Side-chain swaps in a minibinder against BolA

The target was the DNA-binding transcriptional regulator BolA from a Porticoccaceae bacterium.

Target sequence: MKEPVKNKIVERLTEEFNPDFLEVINESSSHSVPLGSESHFKVILVSESFVGLNLVQRHRRVYSALSHEMENQIHALTMQTLAPKEWEDQGLKIHNSPVCLSEKV

Starting minibinder, 83 residues: DEDLAEAIIRYLRREFGLDDDFVLVVELEEDEDGEDRIVIMVFREDENGNSHVLFFNMPADPPNLRYDIEEFKEALEEFKEEQ

Computed backbone of the complex, before any changes:
């Protein structure tokens, strides 16, 4: 398994938020860290779970869902959190990762 | 602990020139091993109304604090430049 921290983030966020869209990008290579590091991430997360929540509430829920990874592996996390209607209204074109759409239930 | 979080917020706003366009939240938390951590959240809204946040966390460990602040500076500069 080549990206264990990234895969764990995807697993945790999928379980917690059942997202309409999720993209997790390891951005560690843009920082002065060893190759193969998994300490800096960008996340785009679209979920009905965010309806009715303000930004701080949304981001505290994400932090809570990832608390183990934040304590041990993740040093910095930038994220965009959207309700599905917000995502549709803005017409955002997000290159979708197969991980989120290829899950079979 | 709230006094320390407020001191950190004042330092960050002064050091990095973070005006009212940025919302800062600083929390002091304890990890599973009982060690204190500093959690920094910086919020901004882009020109299209999209909301972005930078999370950064570090041990509240004085010997390493300077190194962690340098990493935060780099992350924050990139965060401020994103549109």
């Amino acid at each position: 398994m080549k990206e264990p921290v990234k895969n764990k983030i995807v697993e945790r966020l999928t379980e917690e938020f059942n997202p309409d869209f999720l993209e997790v990008i390891n951005e560690s290579s843009s920082h002065s860290v060893p190759l193969g590091s998994e300490s800096h991430f960008k996340v785009i997360l679209v979920s009905e779970s965010f309806v009715g929540l303000n930004l701080v509430q949304r981001h505290r829920r994400v932090y809570s869902a990832l608390s183990h990874e934040m304590e041990n592996q993740i040093h910095a996390l930038t994220m965009q959190t959207l309700a599905p209607k917000e995502w549709e209204d803005q017409g955002l074109k997000i290159h979708n990762s197969p991980v989120c759409l290829s899950e079979k239930v | 602990d709230e006094d320390l979080a407020e001191a950190i917020i004042r330092y960050l706003r002064r050091e990095f020139g973070l005006d009212d366009d940025f919302v800062l939240v600083v929390e002091l938390e304890e990890d599973e091993d009982g060690e204190d951590r500093i959690v920094i959240m910086v919020f901004r809204e882009d020109e299209n109304g999209n909301s972005h946040v930078l999370f950064f966390n570090m041990p509240a460990d004085p010997p390493n604090l300077r190194y962690d602040i340098e990493e935060f500076k780099e992350a924050l500069e990139e965060f401020k430049e994103e549109q």

All structures and binding effects described here were inferred by computation, not observed in experiments.

The first candidate carried F72K in the binder's second helix, where the phenylalanine had no stable contact with the target. In this binder, F72K was not predicted to alter binding appreciably. The lysine lay against target H75, but binder F56 and E71 lost contacts with that same histidine, so gain and loss may have cancelled. The starting design remained the current lead.

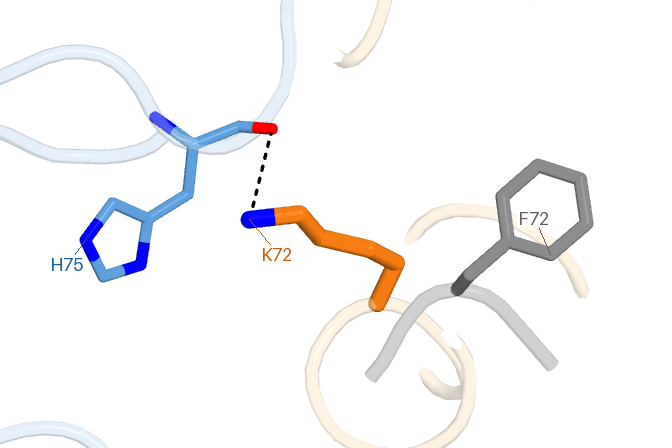
F72K near target H75, with the old side chain in gray, the new one in orange and target residues in blue. Each close-up shows one of several predicted models, with close polar atoms joined by dashes; the discussion ignores those that don't recur across predictions.

Next came F43M in the binder's second strand, where the ring rested on target L55, V56 and H59. With F43M applied, binding was predicted to be enhanced. The methionine kept L55 and V56 and let go of H59. A flexible hydrophobic chain may have fitted this helical surface more comfortably than a rigid ring. This candidate became the current lead.

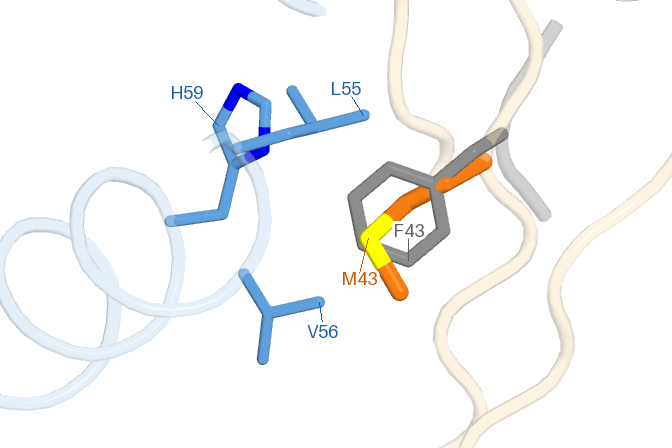
F43M with target L55, V56 and H59.

E82V replaced a glutamate in the second helix that sat close to the like charge of target E27. Per the model, the swap probably did not alter affinity. The valine made no lasting contact, and binder N50 came away from target Q90. Any repulsion at this spot had apparently cost little, and the swap was not kept.

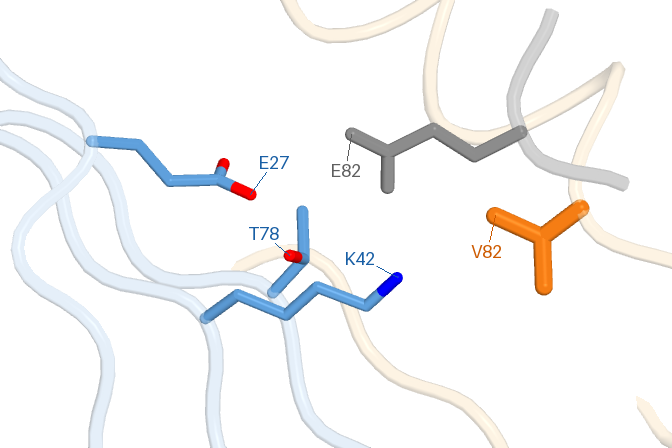
E82V with target E27, K42 and T78.

F55M fell in the third strand, which paired with a target strand through backbone hydrogen bonds. The phenylalanine contacted target H59, Y63, M70, L77 and M79. The computed outcome was a gain in binding. The methionine kept the backbone bond to L77 and nestled against target V62, Y63 and M70. Binder V25, E29 and E32 picked up contacts with target H59, E71 and N72 respectively, while binder R37 left target E71. A slimmer side chain plausibly let the binder's sheet settle better against the target helix. F55M joined F43M in the current lead.

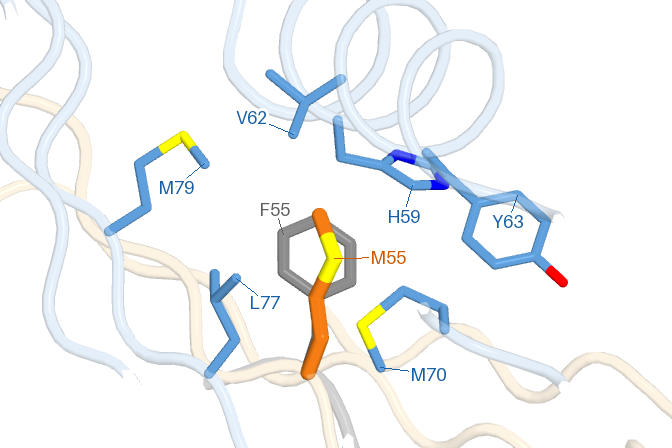
F55M among target H59, V62, Y63, M70, L77 and M79.

In the first strand, E29Y replaced a glutamate that lay against target E71, acid beside acid. In this binder, E29Y reduced predicted binding. The tyrosine still touched target E71, but binder V25 left target H59, and binder E32 and N57 lost hydrogen bonds to target N72 and I74. The ring's bulk may have disturbed more than removing the charge could repay. The current lead stood.

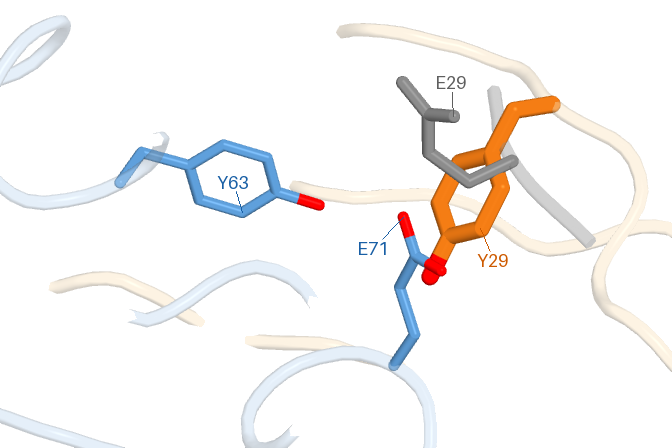
E29Y beside target Y63 and E71.

The next candidate combined D31F and N57V. D31, in the first strand, only grazed target E71 and N72, whereas N57, in the third, hydrogen-bonded to the backbone of target M70, I74 and H75. With both applied, modelled binding was greatly reduced. F31 reached target Y63 and E71, but V57 merely touched M70, and its hydrogen bonds were gone. Valine cannot satisfy backbone polar groups as an amide can, a likely cost, though the two swaps could not be separated. Neither was kept.

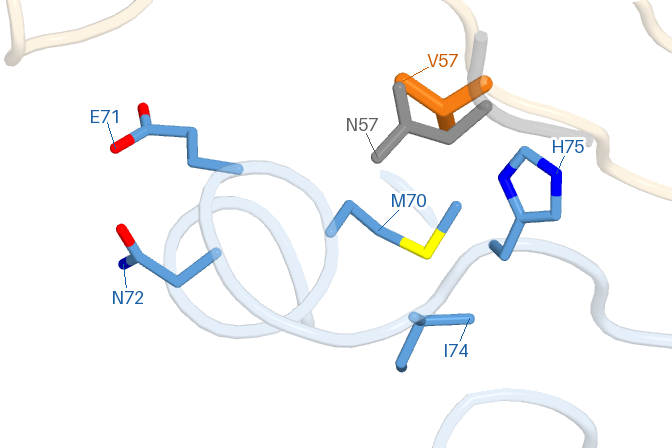
N57V with target M70, E71, N72, I74 and H75.

F56R changed a third-strand phenylalanine that covered target H75 and A76. Per the model, it probably lowered affinity sharply. The arginine stayed on H75 and hydrogen-bonded to its backbone, but no longer covered A76, and binder V25, E29 and E32 lost contacts too. A long charged chain seemed a poor substitute for a broad nonpolar ring, and the current lead was unchanged.

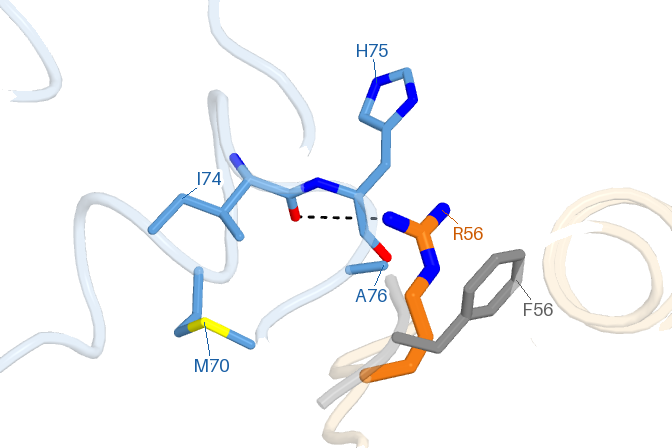
F56R with target M70, I74, H75 and A76.

D46E and F56P were then tried together. D46, in the second strand, just brushed target Q80, and F56 again started out on target H75 and A76. The predicted outcome was a large loss of binding. The complex could not be placed reliably, so no new contacts could be read. Proline removes the ring and a backbone NH and generally disrupts strands, making it the likelier cause, but D46E was not tested alone. Both were dropped.

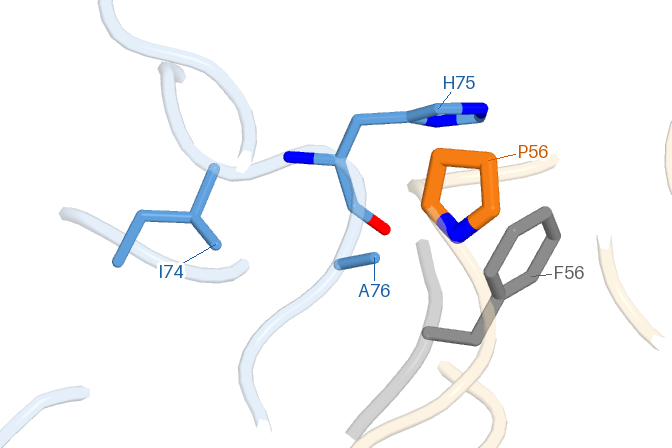
F56P near target I74, H75 and A76, with the variant laid onto the earlier design's pose.

Another pair was N57I and E71Q. Binder N57 bonded to the target backbone at M70, I74 and H75, and binder E71, in the second helix, hydrogen-bonded to target H75. In this binder, the pair cut predicted binding severely. The pose shifted, with Q71 bonding to target S32 and H40. I57 leaned on target Y63 and M70 and kept its backbone pairing with H75, but had no side-chain hydrogen bonds to offer. That echoed N57V, though again a second swap clouded the interpretation. Neither went forward.

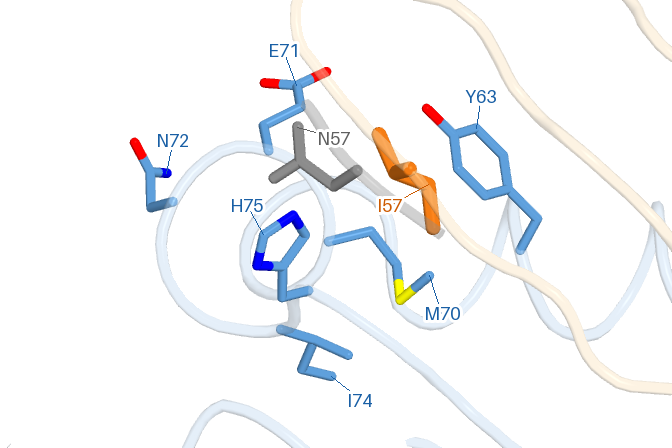
N57I with target Y63, M70, E71, N72, I74 and H75.

E30Y came with H52Q. The first-strand glutamate scarcely reached target E71, and the third-strand histidine rested on target Q80. With these applied, binding was expected to be much weaker. Y30 found no stable partner and Q52 still lay on Q80. Elsewhere, binder E32 lost its hydrogen bond to target H68 and other contacts rearranged, but little at the swapped sites explained so large a drop. The current lead was retained.

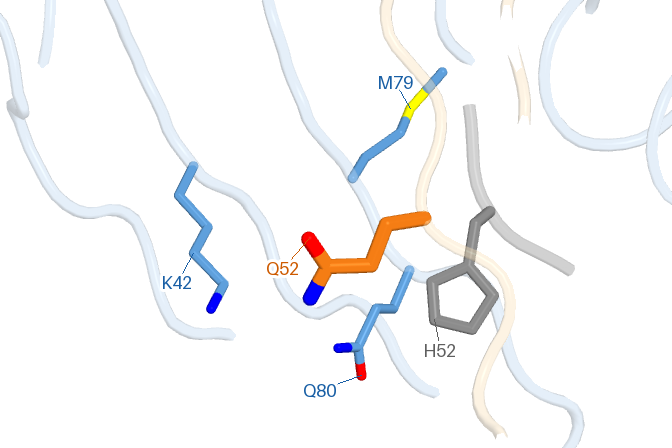
H52Q with target K42, M79 and Q80.

F56I returned to the ring over target H75 and A76. Per the model, this swap probably lowered affinity a great deal. The isoleucine hardly touched H75 and lost A76. Taken with F56R, this suggested that hydrophobicity or length alone was not enough, and that the flat shape of the ring mattered. The phenylalanine stayed.

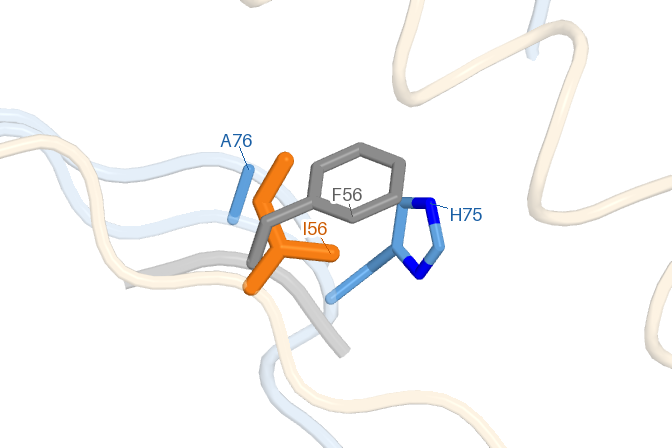
F56I with target H75 and A76.

The following candidate carried E32S and E78A. E32, in the loop after the first strand, hydrogen-bonded to target H68 and, through the backbone, to N72; E78, in the second helix, only skimmed target H31. The computed outcome was a steep loss of binding. S32 bonded to target E71 instead, while A78 remained marginal. Serine was probably too short to reach H68, although E78A may have contributed, and both were discarded.

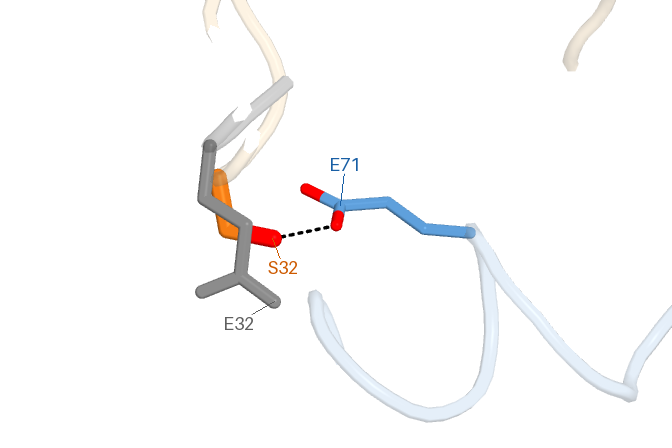
E32S near target E71, with the old binder laid onto the new pose.

M55W put a tryptophan in the third strand where methionine contacted target V62, Y63 and M70. In this binder, M55W was predicted to reduce binding. The indole touched target Y63, M70 and L77 and preserved the backbone bond, but missed V62, and binder V25 and M41 came off target H59. Methionine had now outperformed both aromatics, which suggested a site with limited room for rigid rings. M55 was kept.

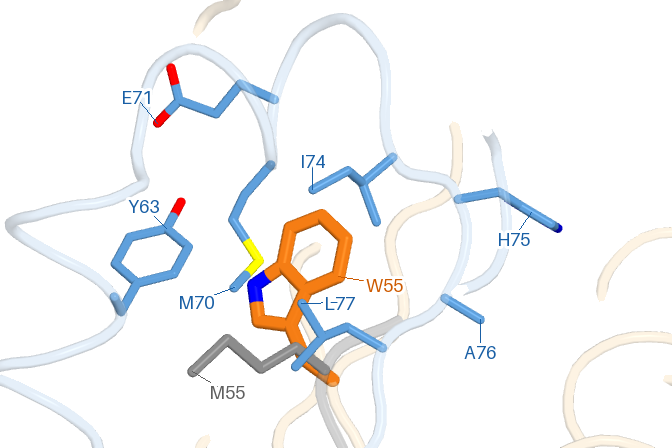
M55W with target Y63, M70, E71, I74, H75, A76 and L77.

E32L was paired with R44V. The loop glutamate bonded to target H68 and N72, and the second-strand arginine made only glancing contact with target L55. With both applied, predicted binding was strongly reduced. L32 lay against H68 but could not hydrogen-bond to it, and V44 had no consistent contact. Both replacements of E32 had thus lost the H68 bond, a suggestive pattern, though neither was made alone. The current lead did not change.

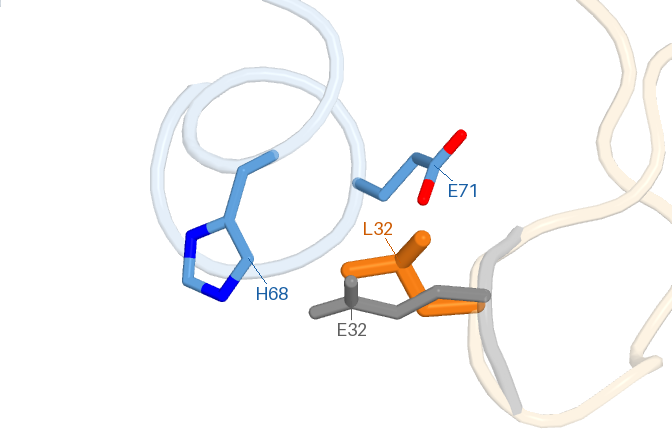
E32L with target H68 and E71, with the old binder laid onto the new pose.

V53A and F72K were applied together. V53, in the third strand, lay on target M79 and paired with its backbone, while F72, in the second helix, had no stable target contact. Per the model, the pair probably boosted affinity greatly. A53 kept the backbone pairing and touched target H59, and K72 hydrogen-bonded to the backbone of target H75. Binder V23 gained target L55, and V25 moved from target H59 to V56. The smaller alanine may have allowed a closer approach. F72K alone had been neutral, but on an earlier background, so neither swap could claim sole credit. Both entered the current lead.

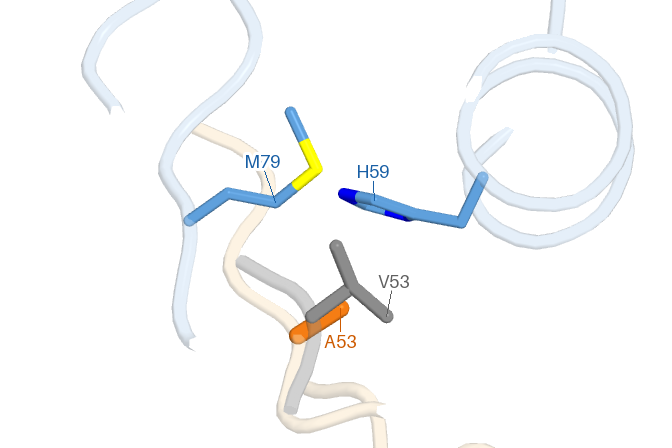
V53A with target H59 and M79.

E27D shortened the first-strand acid that formed a salt bridge with target R60. The modelled outcome was no real change in binding. Aspartate made the same bridge, so charge seemed to matter more than reach. The current lead kept its glutamate.

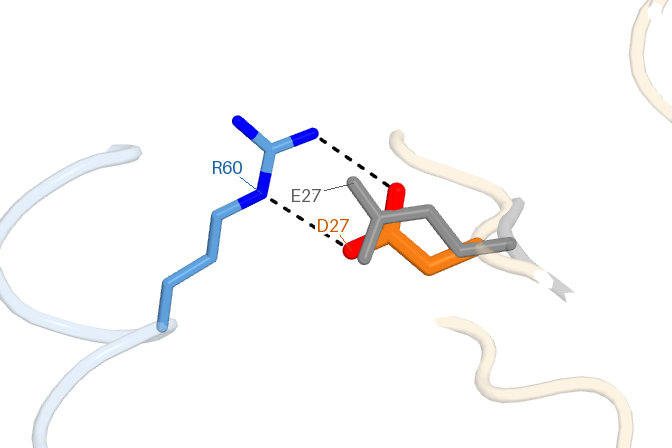
E27D with target R60.

R44A and H52T replaced the second-strand arginine that grazed target L55 and the third-strand histidine on target Q80. In this binder, the pair left predicted binding about where it was. A44 still grazed L55, and T52 lightly touched target L55, H59, M79 and Q80. Neither original side chain appeared essential, and the swaps were not adopted.

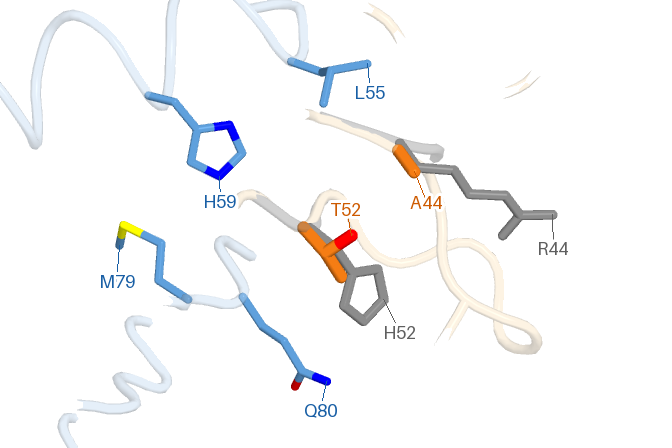
H52T and R44A with target L55, H59, M79 and Q80.

N57E changed the third-strand asparagine, which by now hydrogen-bonded to target Y63 and the backbone of M70. With N57E applied, binding was predicted to be far weaker. The glutamate kept the Y63 bond but traded the M70 bond for one to the backbone of target E71, and binder E74 lost its bond to target H31. Like valine and isoleucine, a carboxylate cannot donate a side-chain hydrogen bond, and this one also brought negative charge against a target acid. The asparagine stayed.

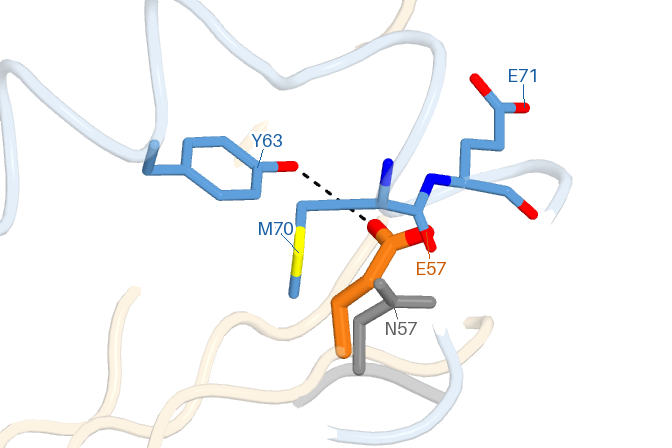
N57E with target Y63, M70 and E71.

S51N replaced a third-strand serine whose backbone paired with target T81. Per the model, it probably did not alter affinity. The asparagine lay on target L55 without that pairing, and binder E74 gained hydrogen bonds to target S32, while binder V23 and V25 lost their contacts. These changes apparently balanced, and the swap was not kept.

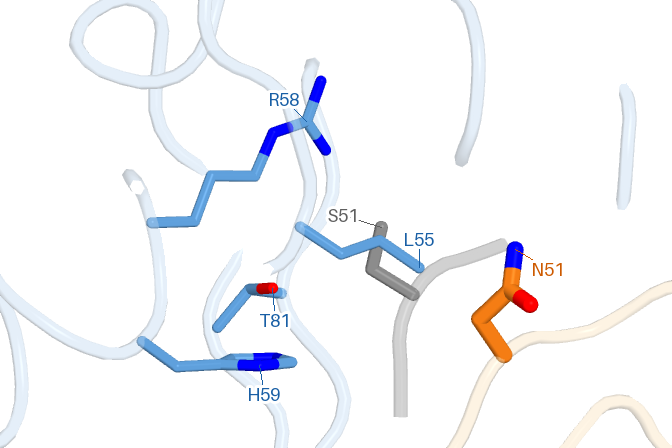
S51N with target L55, R58, H59 and T81.

The best design overall carried F43M, V53A, F55M and F72K. It was predicted to bind far better than the start, with a confidently modelled interface.

Final sequence: DEDLAEAIIRYLRREFGLDDDFVLVVELEEDEDGEDRIVIMVMREDENGNSHALMFNMPADPPNLRYDIEEKKEALEEFKEEQ

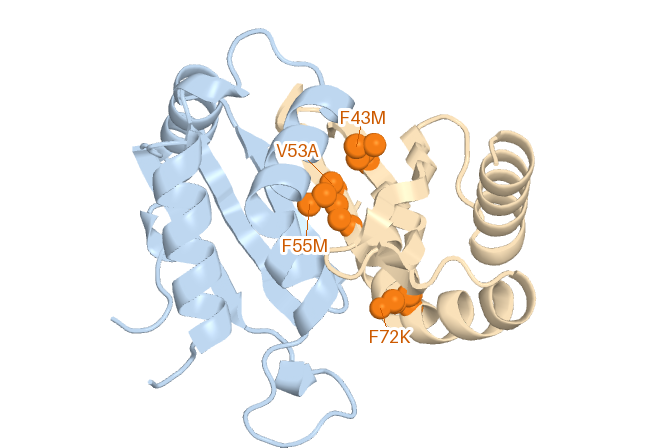
The final complex, with the target in pale blue, the binder in pale orange and side chains that differ from the start as orange spheres.

For this target, the predictions favored a binder strand paired edge to edge with the target's, with binder positions 51, 53 and 55 making backbone bonds to target T81, M79 and L77. Beside that pairing, the helical face bearing target L55, V56, H59, V62 and Y63 was covered by binder V23, V25, V39, M41, M43, A53 and M55. Flexible methionine was preferred to phenylalanine at 43 and to both aromatics tried at 55, and alanine at 53 did well in company with lysine at 72. Binder position 56 instead favored phenylalanine over every replacement, although its contacts with target H75 and A76 were not evident in the final model.

Around this core, the predictions favored an acid of either length at binder 27 for target R60, asparagine at 57 as a neutral hydrogen-bond donor to the target backbone and, less certainly, glutamate at 32 for target H68. They argued against bulky rings at binder 29 and 55, aliphatic or acidic side chains at 57, and probably proline in the pairing strand. Removing a like charge brought no predicted benefit by itself at either 29 or 82, and binder positions 44, 51, 52 and 82 each tolerated at least one swap without gaining from it.